User: An arginine on a loop marks this site on the target, a Bacillales restriction endonuclease, or possibly one domain of it.

The target sequence is: MIYKDNFFAVAECKRYSKTNKVTRPDIQKFHSAIIDCKADKGFFITTGEFTKYAESYVLDKPIKLINGEKLVEMIQHGTKFGANSYMKNLLE

The starting minibinder is: HLSPEEQVRALGRQADRALRRLAPDPDQIPAATRVAQRIFDSLRDAPEGTPGADELLAQLVRVLILVGIGRERKAQ

In silico complex, binder last:
Amino acid sequence: MIYKDNFFAVAECKRYSKTNKVTRPDIQKFHSAIIDCKADKGFFITTGEFTKYAESYVLDKPIKLINGEKLVEMIQHGTKFGANSYMKNLLE
Amino acid sequence: HLSPEEQVRALGRQADRALRRLAPDPDQIPAATRVAQRIFDSLRDAPEGTPGADELLAQLVRVLILVGIGRERKAQ
């Protein structure tokens, strides 16, 4: 299973409860990992939610945030992650 | 009844089978979608700190990526 089209994407997956939102520091660590892997884009995926500060942090970054509501939508309607994505096990 | 950890492990095996079947056979998209739904429901309800939950979420994402590719191929 390989998705290749001249760029490389990575994903980070964190299962947090409904009351434990993903914070800006969590995303900043992921941003550093994207740079270290030389990835072109990153996806941070959670079953929960992101804080407003985490959402603001990514506005000018190559990072897409996927919360639980978006995951449900993607499961039910099959929305893609941006056609040329590739998952790396190191970011599990 | 199964513990949360046992449920996560069992669903992990189901996800692995779905990935293997879906890769060679796009007619497996409905089955893979059903597995993805079961994984999401289990992760939504799991206690905080359930072992293996992050890894199971990663497997869910892999399933969704493969389903998306399969749908693109059918659209072409």

How do they meet?

Model: The binder's second and third helices and their connecting loop gather around that arginine, Arg15. The helices also cover a largely hydrophobic target surface including Ile45, Leu71 and Ile75. All structures and binding changes here are computed predictions, not laboratory measurements.

User: Does R62L leave the binder's predicted affinity intact?

Model: No, predicted affinity drops sharply. Binder Arg62, in the third helix, has no steady target contact, yet the leucine mutant cannot be placed reliably. The contacts do not explain the loss. The starting design remains the incumbent, the best so far, on which each mutant is built.

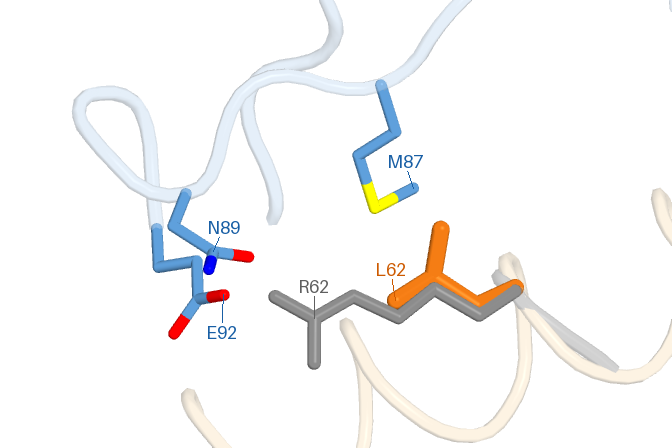
R62L is overlaid on the earlier pose near target Met87, Asn89 and Glu92, with the old side chain gray, the new orange and target residues blue. These views use one predicted model apiece and draw its polar contacts as dashes; some don't hold up in repeat predictions, and the text doesn't count them.

User: Describe the change in predicted affinity from A53G.

Model: Predicted affinity rises, and this mutant becomes the incumbent. Binder Ala53, in the third helix, rests against target Arg15, which glycine only grazes. Binder Arg44 also loses its backbone hydrogen bond to that arginine. Removing the methyl group may relieve crowding there.

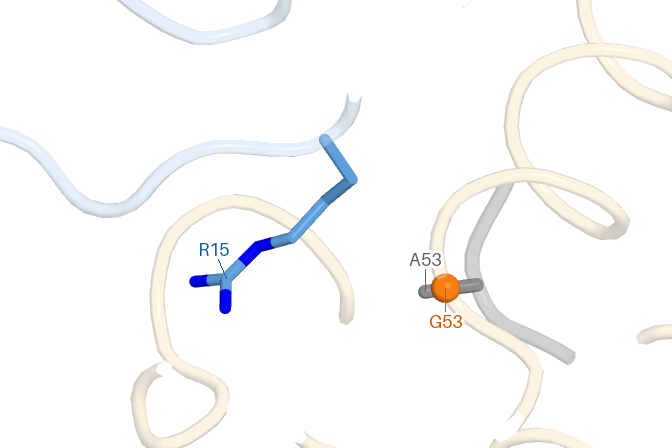
A53G is shown beside target Arg15.

User: Is modelled binding worse or better with E48Y and E72D?

Model: Much worse, with no dependable pose predicted. Binder Glu48, in the loop, hydrogen-bonds to target Ser17 and Asn20, while binder Glu72 only brushes target Asn84. Disrupting the loop's polar contacts may be responsible, but neither substitution is isolated.

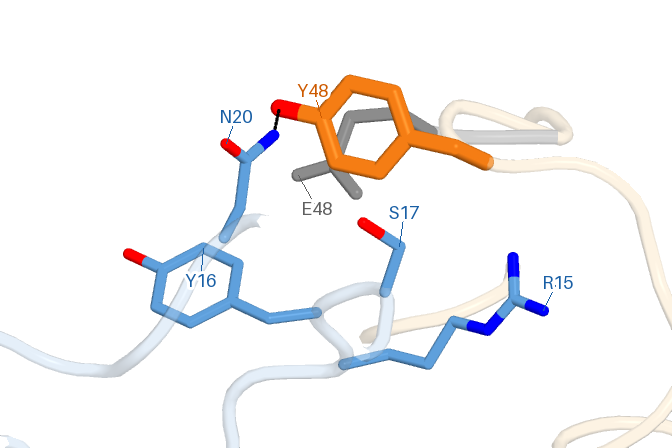
E48Y is shown with target Arg15, Tyr16, Ser17 and Asn20.

User: True or false: the A46L mutant is predicted to bind less tightly than the incumbent.

Model: False; it is predicted to bind more tightly, and takes over. Alanine and leucine at this loop position both make a backbone hydrogen bond to target Arg15. Elsewhere, binder Asp54 gains contact with target Cys13, while contacts with target Ser17 and Ile75 thin out, so the benefit may be indirect.

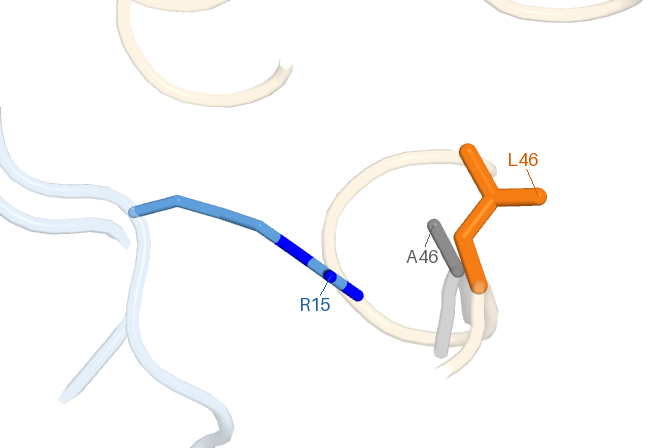
A46L is shown beside target Arg15.

User: Consider I65F. Does it raise, lower or preserve predicted binding?

Model: It lowers predicted binding. Binder Ile65, in the third helix, nestles among target Phe81, Met87, Leu90 and Leu91; phenylalanine keeps only Phe81. In this background, the rigid ring seems to fit less well than the branched chain.

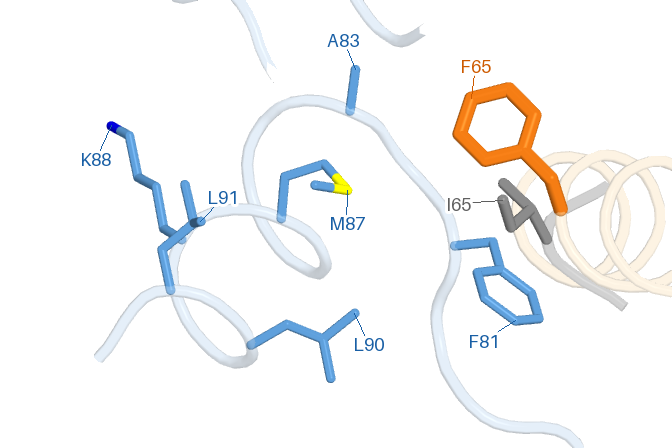
I65F is shown with target Phe81, Met87, Leu90 and Leu91.

User: Do D54Y and R71L leave computed affinity intact?

Model: No, computed affinity falls steeply, and no reliable pose emerges. Binder Asp54 forms a salt bridge with target Lys14 and hydrogen-bonds to the backbone of target Arg15, whereas binder Arg71 only skims the surface. Losing the aspartate is the likelier cause, though the pair leaves that unproven.

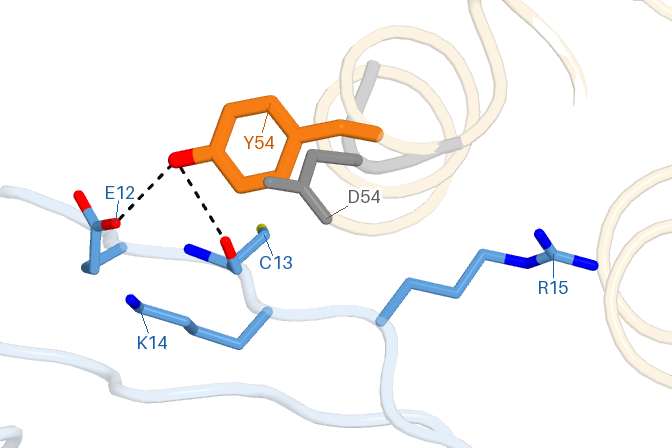
D54Y is shown with target Cys13, Lys14 and Arg15.

User: Describe what V61W does to predicted affinity.

Model: Predicted affinity rises, giving a new incumbent. Binder Val61, in the third helix, reaches only target Ile45; tryptophan adds target Phe43, Ile66 and Met74. The broad indole probably fills hydrophobic space that valine leaves empty.

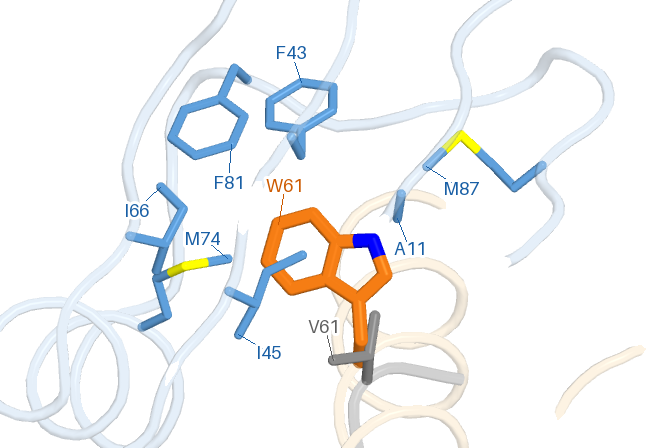
V61W is shown with target Phe43, Ile45, Ile66 and Met74.

User: Is expected binding worse or better with F40S, L43Q and W61Y?

Model: It is expected to be far worse. Binder Phe40, in the second helix, covers target Thr47, Gly68, Leu71, Val72 and Ile75, while serine scarcely reaches Ile75. Binder Gln43 trades leucine's packing for another hydrogen bond to target Arg15, and binder Tyr61 loses target Phe43. All three shed packing, so the blame may be shared.

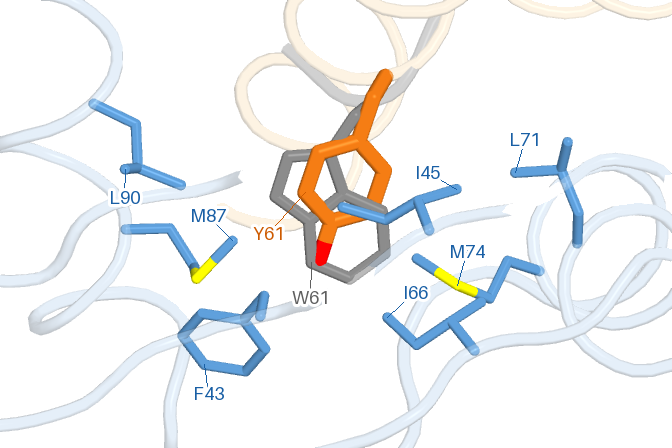
W61Y is shown with target Phe43, Ile45, Ile66 and Met74.

User: True or false: G70M with R73K weakens predicted binding.

Model: False; predicted binding tightens, and both are carried forward. Neither third-helix position touches the target steadily before or after, so the contacts offer no explanation. Methionine suits a helix better than glycine does, which might contribute.

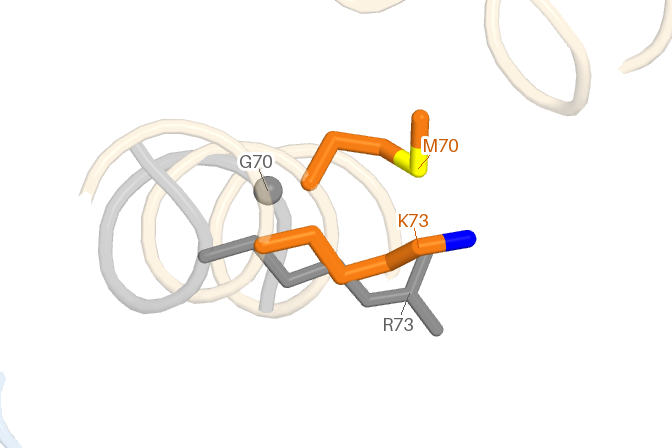
G70M and R73K are shown with no target residue close enough to draw.

User: Consider L64W. Does it raise, lower or preserve modelled binding?

Model: It lowers modelled binding greatly. Binder Leu64 lies against target Met74 and Ile75. Tryptophan keeps both and adds target Gly78, but binder Trp61 loses target Ile66. A second bulky ring one helical turn away may displace the first.

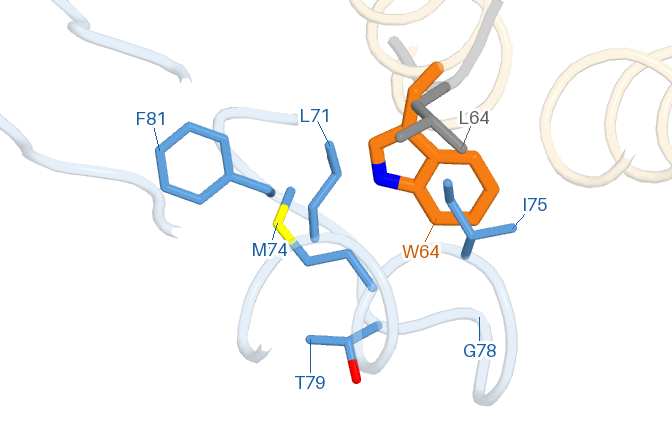
L64W is shown with target Met74, Ile75 and Gly78.

User: Does predicted affinity stay intact with R44W?

Model: No, predicted affinity drops. Binder Arg44, in the second helix, only grazes target Arg15; tryptophan makes a backbone hydrogen bond to it and leans on target Lys18. However, binder Pro47 loses its backbone bond to that arginine, and binder Glu48 its packing against target Ser17. The new contacts may come at the loop's expense.

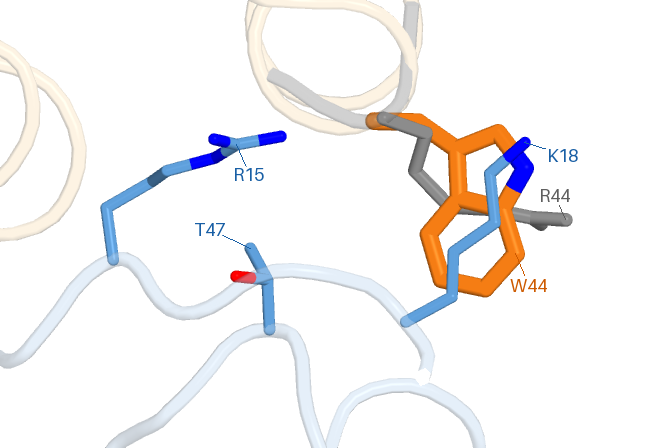
R44W is shown with target Arg15, Lys18 and Thr47.

User: Describe the change in computed affinity from R44Y, D45S and G68A.

Model: Computed affinity falls sharply. Binder Tyr44 meets target Lys18, as tryptophan does, while binder positions 45 and 68 make only glancing contacts before and after. Binder Phe40 also loses target Gly68. An aromatic at 44 again accompanies a loss, but its share is uncertain.

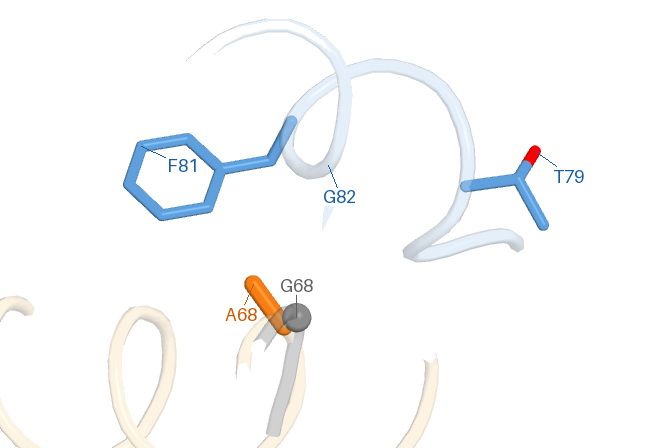
G68A is shown with target Thr79, Phe81 and Gly82.

User: Is predicted binding worse or better with S42D and L64M?

Model: Neither; predicted binding is about the same, so the incumbent stays. Binder position 42 gives up a faint touch on target Arg15. Binder Met64 keeps leucine's partners and adds target Leu71, while binder Ile65 loses target Met87. Flexible methionine seems easier to accommodate here than tryptophan.

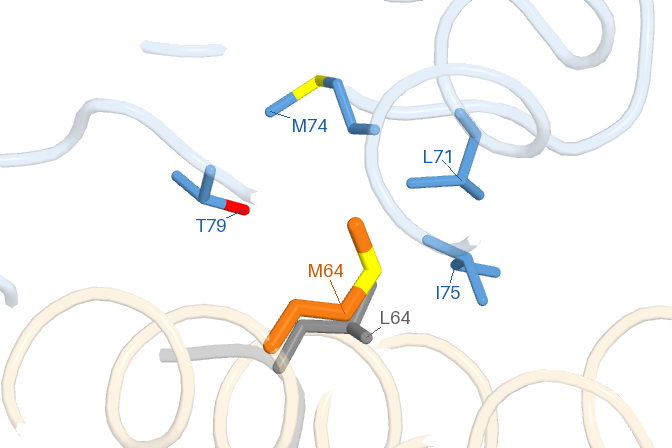
L64M is shown with target Leu71, Met74 and Ile75.

User: True or false: the mutant with L57E, G68K and E72A is expected to bind less tightly than the incumbent.

Model: True, far less tightly, and its predicted placement is unreliable. Binder Leu57 sits among target Cys13, Lys14, Ile45, Thr46 and Thr47, where burying a charge is probably costly. The mutant also replaces binder Gly68, which just reaches the target, and binder Glu72, which hydrogen-bonds to target Asn84, so any of the three could contribute.

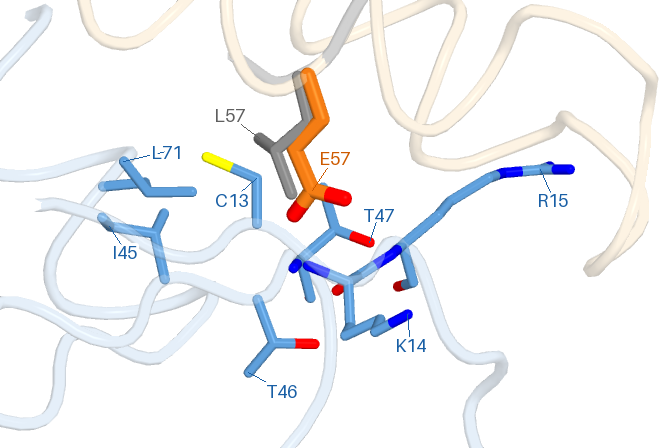
L57E is overlaid on the earlier pose near target Cys13, Lys14, Ile45 and Thr47.

User: Consider P24A, F40Y and L43V together. Do they raise, lower or preserve predicted binding?

Model: They raise predicted binding, and all are kept. Binder position 24 has no steady target contact either way. Binder Tyr40 retains phenylalanine's partners except target Gly68, and binder Val43 holds target Arg15 and Thr47 as leucine does. New backbone hydrogen bonds join binder Ala58 to target Asn89 and binder Gly68 to target Phe81, suggesting that the third helix settles differently.

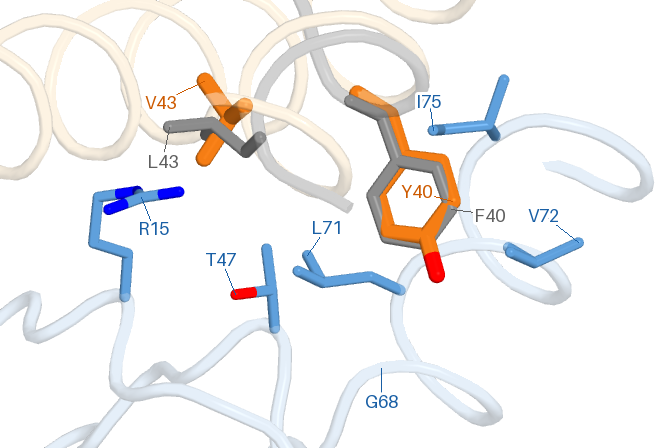
F40Y and L43V are shown with target Arg15, Thr47, Leu71, Val72 and Ile75.

User: Do L46Q and E55N leave modelled affinity intact?

Model: No, modelled affinity drops heavily. Binder Gln46 keeps the backbone bond to target Arg15, and binder position 55 loses only light touches on target Leu91 and Glu92. However, binder Leu57 slips off target Lys14 and Arg15. A hydrophobic residue at 46 may support this region, though the pair cannot establish that.

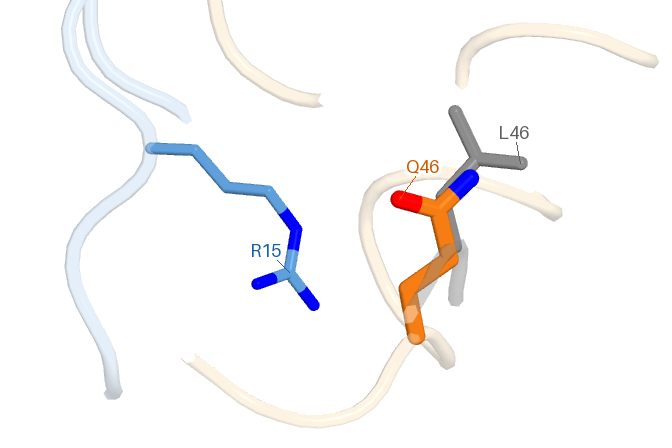
L46Q is shown beside target Arg15.

User: Describe how predicted affinity changes with E48F.

Model: Predicted affinity falls. Phenylalanine still lies against target Ser17 but cannot make glutamate's hydrogen bond to it, and binder Thr33 loses target Ile75. This polar edge appears to suit an aromatic ring poorly.

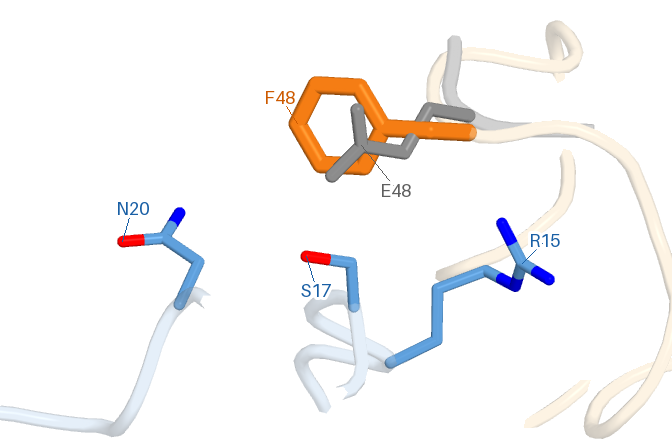
E48F is shown with target Arg15, Ser17 and Asn20.

User: Is computed binding worse or better with L46F, E48K and I65F?

Model: Neither; computed binding is roughly equal, and the incumbent stands. Binder Phe46 keeps the backbone bond to target Arg15, while binder Lys48 loses target Ser17. Binder Phe65 now keeps target Phe81 and Met87 and adds target Phe7, Ser85 and Tyr86. Gains may offset losses, and the contrast with I65F alone suggests that the ring's fit depends on the surrounding sequence.

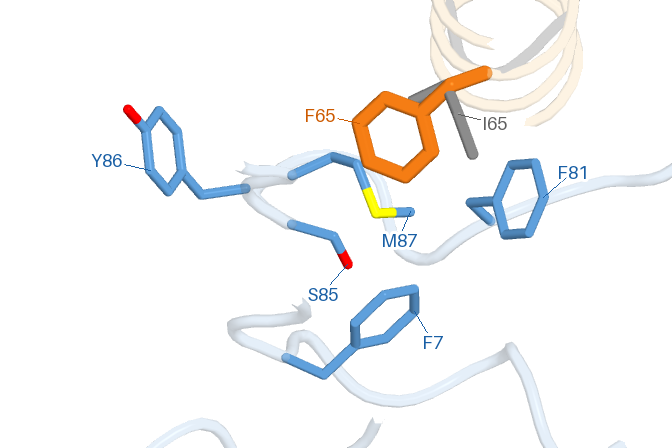
I65F is shown with target Phe7, Phe81, Ser85, Tyr86 and Met87.

User: Which design is best overall?

Model: The one carrying P24A, F40Y, L43V, A46L, A53G, V61W, G70M and R73K. It is predicted to bind far better than the start, with a confidently modelled interface.

Its sequence is: HLSPEEQVRALGRQADRALRRLAADPDQIPAATRVAQRIYDSVRDLPEGTPGGDELLAQLWRVLILVGIMREKKAQ

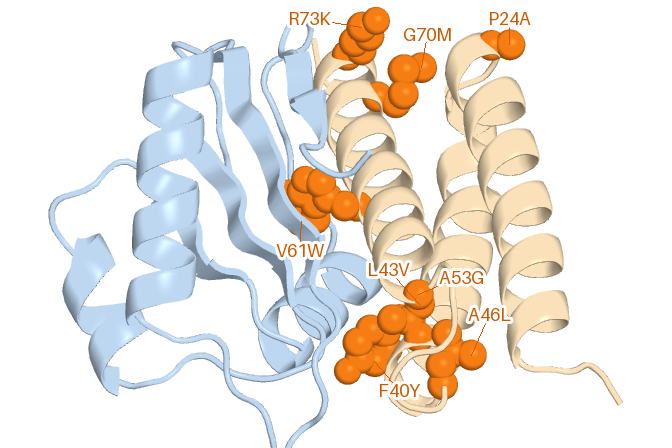
The final complex is shown with the target pale blue, the binder pale orange and side chains differing from the start as orange spheres.

User: What does this target want from a binder?

Model: The predictions favor polar contacts around target Arg15 beside a well-fitted hydrophobic face. On the binder, that means backbone hydrogen bonds from positions 43, 46 and 47, tiny Gly53, acidic Asp54 facing target Lys14, and probably a hydrophobic residue at 46 and a polar one at 48. For packing, they favor an aromatic at 40, leucine at 57, tryptophan at 61 and medium-sized hydrophobic side chains at 43, 64 and 65.

They disfavor aromatics at binder positions 44 and 48, tryptophan at 64, leucine in place of Arg62 and, judging from combined substitutions, small polar or charged replacements within the hydrophobic face.